The target was the regulatory chain of an archaeal aspartate carbamoyltransferase.

Target sequence: MEEDKLKVRKIESGTVIDHIPAGRALTVLKILGISEGTDATVSLLMNVPSKKYGKKDIVKVESRRLDEKEVDQIALTAPEATINEIRNFEVEKKRDVELPDKVEGIVSCSTPSCITNSGEPVSPTFDVVERSPLKLRCRYCERITRGKEVLEQLRG

Starting minibinder: QDDEELLEEVLEFLKKLKFFEVFVKDTKNYTVIYFVNKKGTPATIIFDKDDDGGPIELVIVITSRRQ

The predicted pose of the binder on its target:
């Protein structure tokens, strides 16, 4: 038996984000806005064995559900992640993240001279032109922003 | 990701949140590092000693206290 291995405990209620590529759990935590003012227990398990990735990360947040903007940001960070909503120690709802065709207000355009970077009240807006690897096209200047830069932006 | 790099990244994250190490529990199978911030919020890192590339667990318990 592998009784001396670290095991992830079930939570009574909240959200478990599974199948995060190893190394990205802290970015997911930032997306969730965890700060000193939040009443939550947050658990990150990092470098967990995974058949799909070799290693994966898992984030658990007690007593919290994700809104659509948070799910979109997670989809940009961990496009194959699953979101498990827990109630009464059981998975109530399980779904894969899904990146929409349009991303607005989450990613900054990489072109410094783009109107969305000018201080005008114009929200950066991208078409998702490829999901794997991630490629976003700015709707204003048509510059391509790639997954590595997106991850760097979300990481902060 | 290298375990040492990951642990350093987790430690830097906790430092930015103003957590300070208060105690290390060193057992045969794993190490536990306890932190607290100025508000008394606890955080814990747990990692295996004998499993190269084994999981690292970060647990943060954040509570708001009304005055």
């Amino acid at each position: 038996m592998e009784e001396d291995k670290l095991k992830v405990r079930k939570i009574e209620s909240g959200t478990v984000i599974d199948h995060i590529p190893a190394g990205r759990a802290l970015t997911v935590l930032k997306i969730l806005g965890i700060s000193e003012g939040t009443d939550a227990t947050v658990s990150l398990l990092m470098n967990v064995p995974s058949k799909k990735y070799g290693k994966k990360d898992i984030v658990k947040v007690e007593s919290r559900r994700l809104d659509e903007k948070e799910v979109d940001q997670i989809a940009l960070t961990a496009p194959e992640a699953t979101i498990n909503e827990i109630r009464n120690f059981e998975v109530e709802k399980k779904r894969d993240v899904e990146l929409p065709d349009k991303v607005e207000g989450i990613v900054s355009c990489s072109t410094p001279s783009c109107i969305t970077n000018s201080g005008e009240p114009v929200s950066p807006t991208f078409d998702v032109v490829e999901r794997s690897p991630l490629k976003l096209r700015c709707r204003y200047c048509e510059r391509i922003t790639r997954g590595k830069e997106v991850l760097e932006q979300l990481r902060g | 990701q290298d375990d040492e790099e990951l642990l350093e990244e987790v430690l830097e994250f906790l430092k930015k949140l103003k957590f300070f190490e208060v105690f290390v529990k060193d057992t045969k199978n794993y190490t536990v590092i306890y932190f607290v911030n100025k508000k008394g919020t606890p955080a814990t890192i747990i990692f295996d000693k004998d499993d190269d590339g084994g999981p690292i667990e970060l647990v943060i318990v954040i509570t708001s206290r009304r005055q």

All structures and effects on binding described here were computed, not measured.

## Design 1

With G53R + I56Y, predicted affinity fell below that of the starting binder, the first template. Binder I56 had packed against target M46 and paired with its backbone, whereas the tyrosine only grazed that region. Position 53 also lost its backbone hydrogen bond to target K55. Either loss could have loosened this end of the interface.

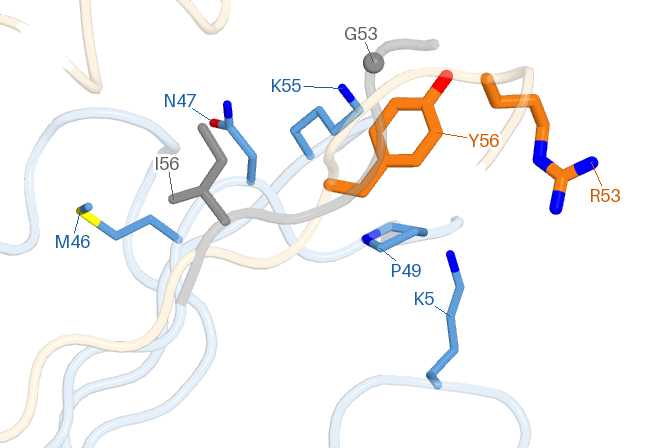
I56Y and G53R near target M46, N47 and K55, with the old binder overlaid on the new pose; old side chains are gray, new ones orange and target residues blue. The close-ups each come from a single predicted structure, whose polar contacts are dashed; the description keeps to bonds found in a majority of the models.

## Design 2

Benchmarked against the template, L6E + G54R ranked about equally for predicted binding. The glutamate kept the leucine's contact with target M46 but sat near the like charge of target D57, and the arginine found no lasting partner. The pose shifted, and new salt bridges from binder D3 and D48 to target K55 and K7 may have offset the loss of binder I56's hold on target M46.

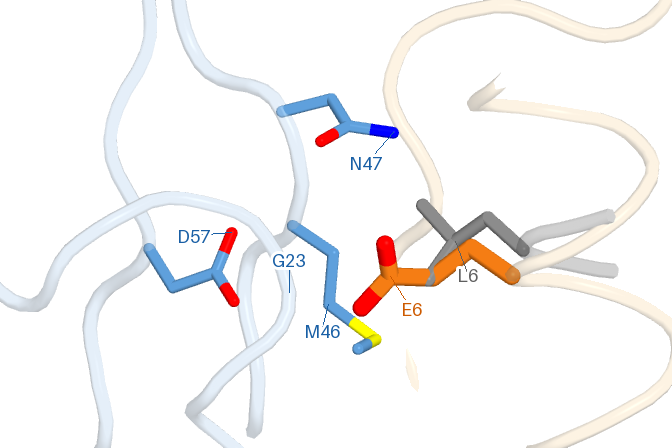
L6E among target G23, M46, N47 and D57.

## Design 3

Carrying I56V + I60W, the modelled complex appeared far less stable than the template. The binder's edge strand slipped by two residues, so that position 60 paired with target L44 instead of V42. The tryptophan lay against target L26, L29 and L44, but V56 lost its grip altogether. The large ring may have fitted poorly, though the two replacements were not separated.

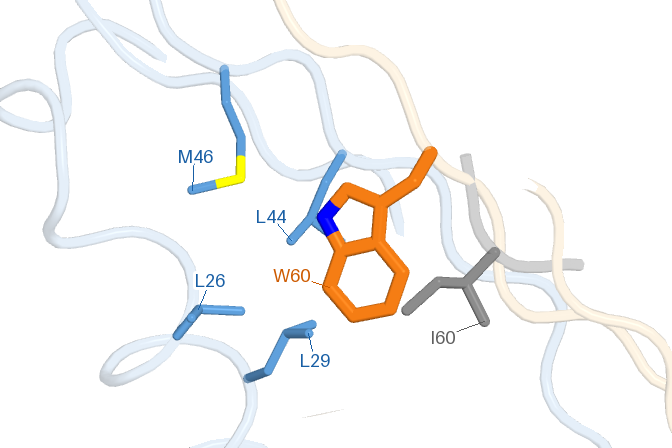
I60W beside target L26, L29, L44 and M46, with the old binder overlaid on the new pose.

## Design 4

The K39R + E57I variant, modelled with the target, seemed a weaker binder. Arginine kept the charge of binder K39 but not its salt bridge to target E36. Isoleucine rested on target L45 as the glutamate had, yet the pose moved and binder I56 and L58 lost their backbone bonds to target M46 and L44, a plausible cost.

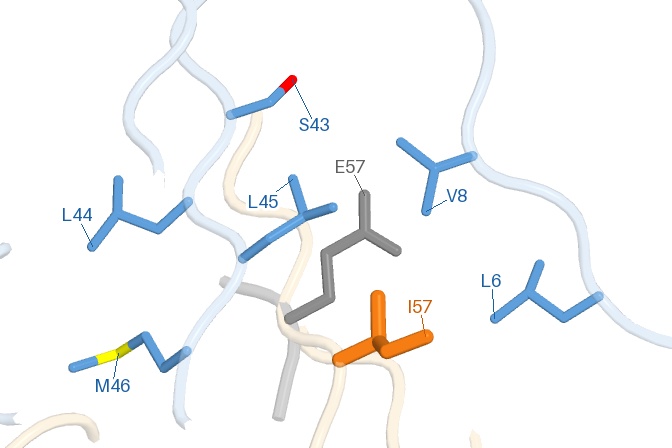
E57I near target V8, L44, L45 and M46.

## Design 5

In the V10E + I46M variant, the predicted association was weaker than in the template. Binder position 10 still touched target M46, but now set a carboxylate against a nonpolar side chain, probably a poor match. At binder position 46, methionine lost the isoleucine's faint contact with target L6.

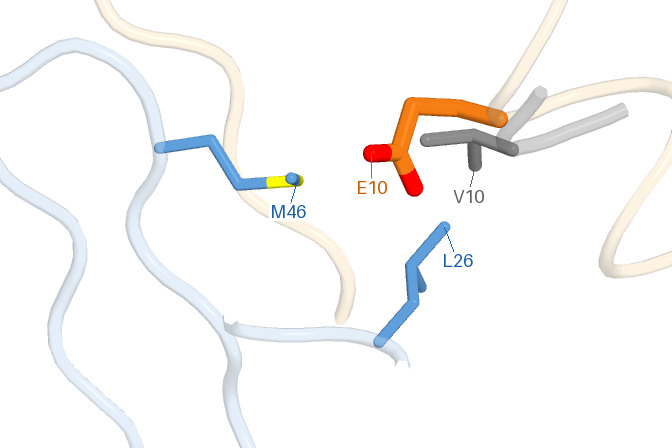
V10E beside target L26 and M46.

## Design 6

The P55G + T63R variant was predicted to bind about as strongly as the template. Glycine gave up the proline's packing on target L6, which binder I46 took up, perhaps compensating. The arginine, like the threonine before it, only brushed target T38 and D39.

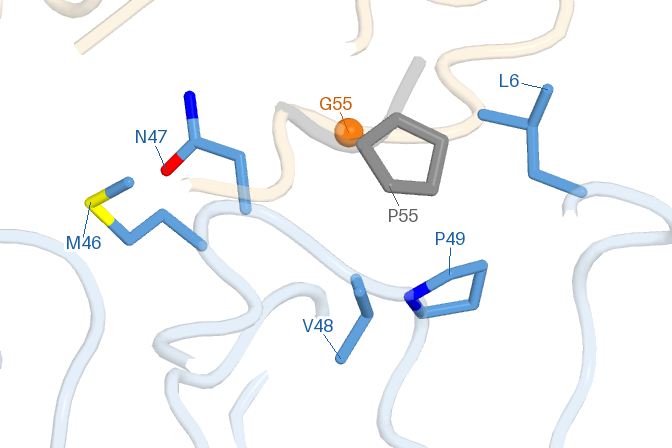
P55G near target L6, M46, N47 and P49.

## Design 7

With S64P alone, predicted affinity rose, and this design became the template. The serine had hydrogen-bonded to target D39; the proline instead lay across D39, A40 and T41. The pose shifted, with binder I60 now paired to target L44, and binder I56 exchanged its backbone bond to target M46 for one to N47. The rigid ring may have seated the strand's end in this register. Design 3 had slipped similarly, so register alone did not explain the gain.

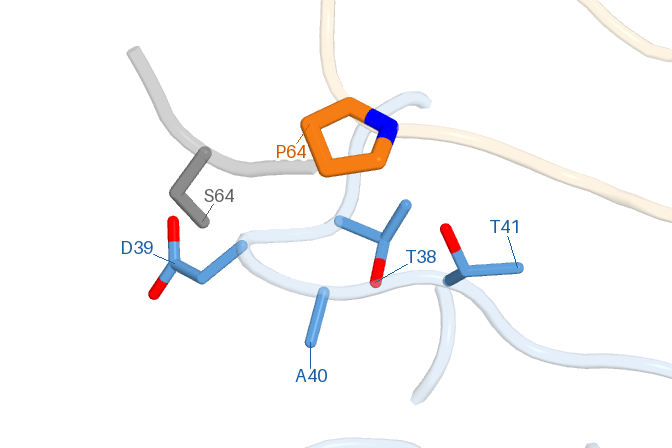
S64P against target D39, A40 and T41, with the old binder overlaid on the new pose.

## Design 8

Against the template, I46T + I60L ranked higher for predicted binding, and both replacements were carried forward. Threonine settled on target L6, which the isoleucine had only skimmed. Leucine preserved the backbone pairing and packing with target L44, while binder V10 regained contact with target M46 and binder D48 reached target L6. Closer packing was a plausible cause, though neither replacement could be credited alone.

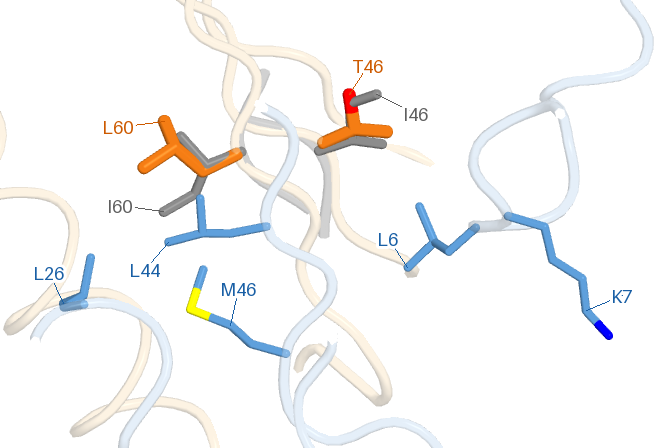
I60L and I46T with target L6, L26, L44 and M46.

## Design 9

Carrying L6S + V10T, the modelled complex appeared more stable, making this the new template. Binder L6 had packed on target M46 and N47; the serine hydrogen-bonded to N47, as did binder D3. Threonine, close to valine in shape and uncharged, kept the contact with target M46. Polar partners for the asparagine's amide may have outweighed the packing lost, although the replacements were tested only together.

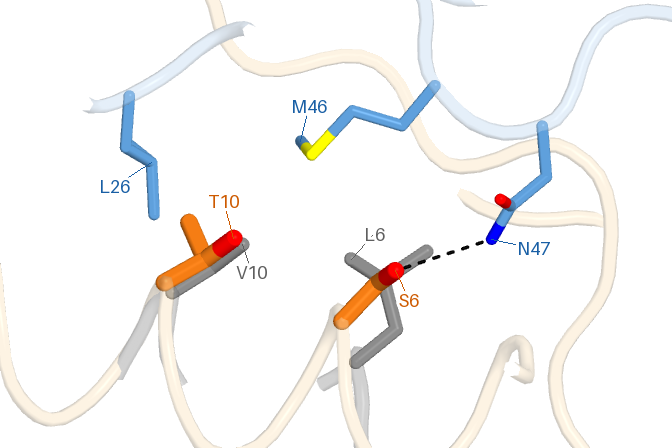
L6S and V10T near target L26, M46 and N47.

## Design 10

Modelled in complex, the L17W variant seemed to bind much like the template, which was retained. Tryptophan rested on target S35 just as leucine had, so the larger ring apparently found little more to grip.

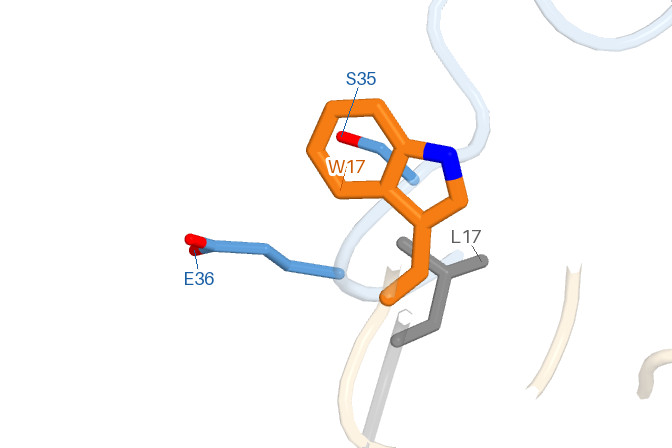
L17W beside target S35 and E36.

## Design 11

In the E9D variant, the computed interaction was about as strong as in the template. The glutamate had only grazed target G23 and L26, and the shorter aspartate still brushed L26, suggesting a peripheral position.

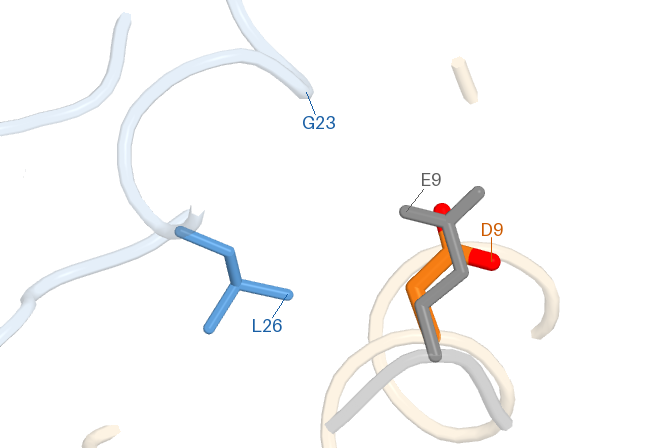
E9D near target G23 and L26.

## Design 12

The N37A + T41N variant was predicted to bind far less strongly. Binder N37 and T41 had both hydrogen-bonded to the backbone of target E36. Alanine cannot make such a side-chain bond, and asparagine has a different reach from threonine. No reliable pose emerged, so the loss of this anchor remained an inference.

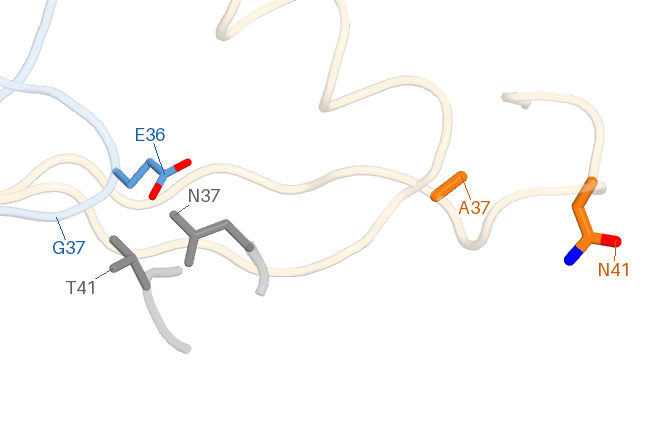
T41N and N37A near target E36 and G37, with the variant overlaid on the earlier design's pose.

## Design 13

With Q1V + I62Y, expected affinity dropped sharply. Valine kept the glutamine's contact with target G23. Tyrosine retained the backbone pairing with target V42 and added packing on T38, but binder N37, K39 and T41 all lost their polar bonds to target E36. The bulky ring may have pushed that loop away, although it was not tested alone.

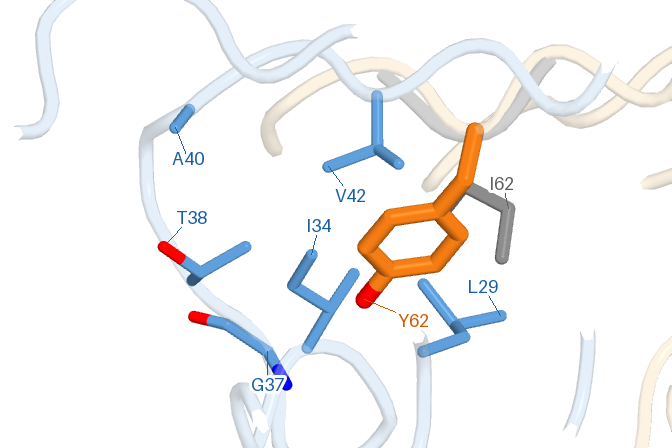
I62Y among target I34, G37, T38, A40 and V42.

## Design 14

Compared with the template, S6Q + L58V ranked about level for predicted binding. Glutamine traded the serine's hydrogen bond to target N47 for packing on M46, while the backbone of binder Q1 picked up a bond to N47, possibly compensating. Valine kept both of the leucine's interactions with target M46, backbone pairing and packing.

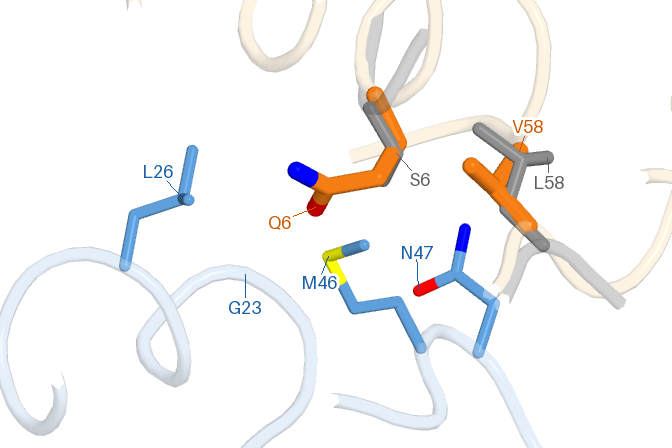
L58V and S6Q near target L26, M46 and N47.

## Design 15

Carrying L60V, the modelled complex appeared about as stable as the template. Valine, well suited to a strand, maintained the pairing and packing with target L44, so leucine's extra length seemed dispensable.

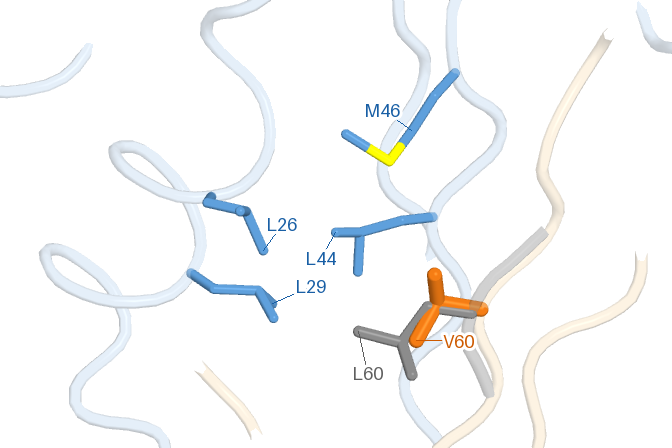
L60V beside target L26, L29, L44 and M46.

## Design 16

The E9Q + L60V variant, modelled with the target, seemed essentially unchanged as a binder. Valine again held target L44, and glutamine skimmed target G23 and L26 as glutamate had. Binder D3 lost its salt bridge to target K55 without evident cost.

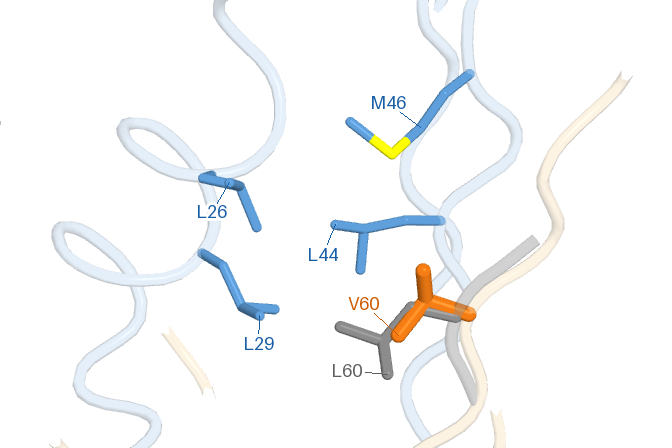
L60V with target L26, L29, L44 and M46.

## The final binder

Design 9 was the best overall, carrying L6S + V10T + I46T + I60L + S64P. It was predicted to bind far better than the starting binder, with a confidently modelled interface.

Final sequence: QDDEESLEETLEFLKKLKFFEVFVKDTKNYTVIYFVNKKGTPATITFDKDDDGGPIELVLVITPRRQ

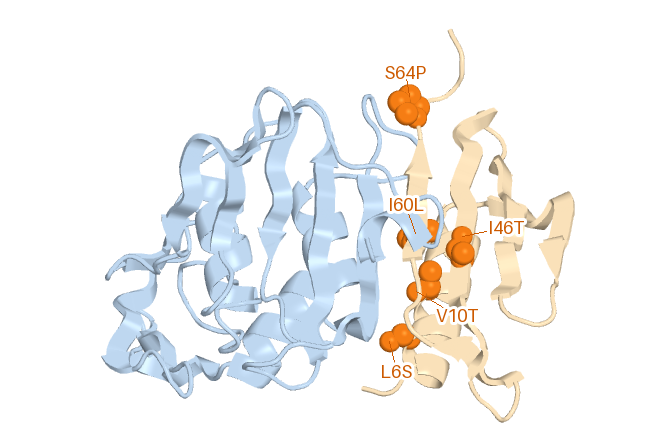
The whole final complex, with the target pale blue, the binder pale orange and side chains that differ from the start as orange spheres.

## What the target wants

The predictions favored an edge strand pairing binder positions 58, 60 and 62 with target M46, L44 and V42, ending in a proline at 64 against target D39 to T41. Modest aliphatic side chains suited this strand: leucine or valine at 58 and 60, and isoleucine at 62. Large aromatics at 56, 60 or 62 appeared only in designs predicted to bind worse, always alongside a second replacement.

At the target's E36 loop, the models favored keeping binder N37 and T41 for hydrogen bonds to its backbone, and K39 for the salt bridge. Disrupting this cluster accompanied large predicted losses.

On the binder's helix, they favored F13 against target L26 and L29, a small uncharged residue at 10 against target M46, and polar partners such as D3 and S6 for target N47. Glutamate at 10 looked best avoided, whereas positions 6, 9 and 17 tolerated some variation. Threonine at binder position 46, beside target L6, was part of a favored pair with L60.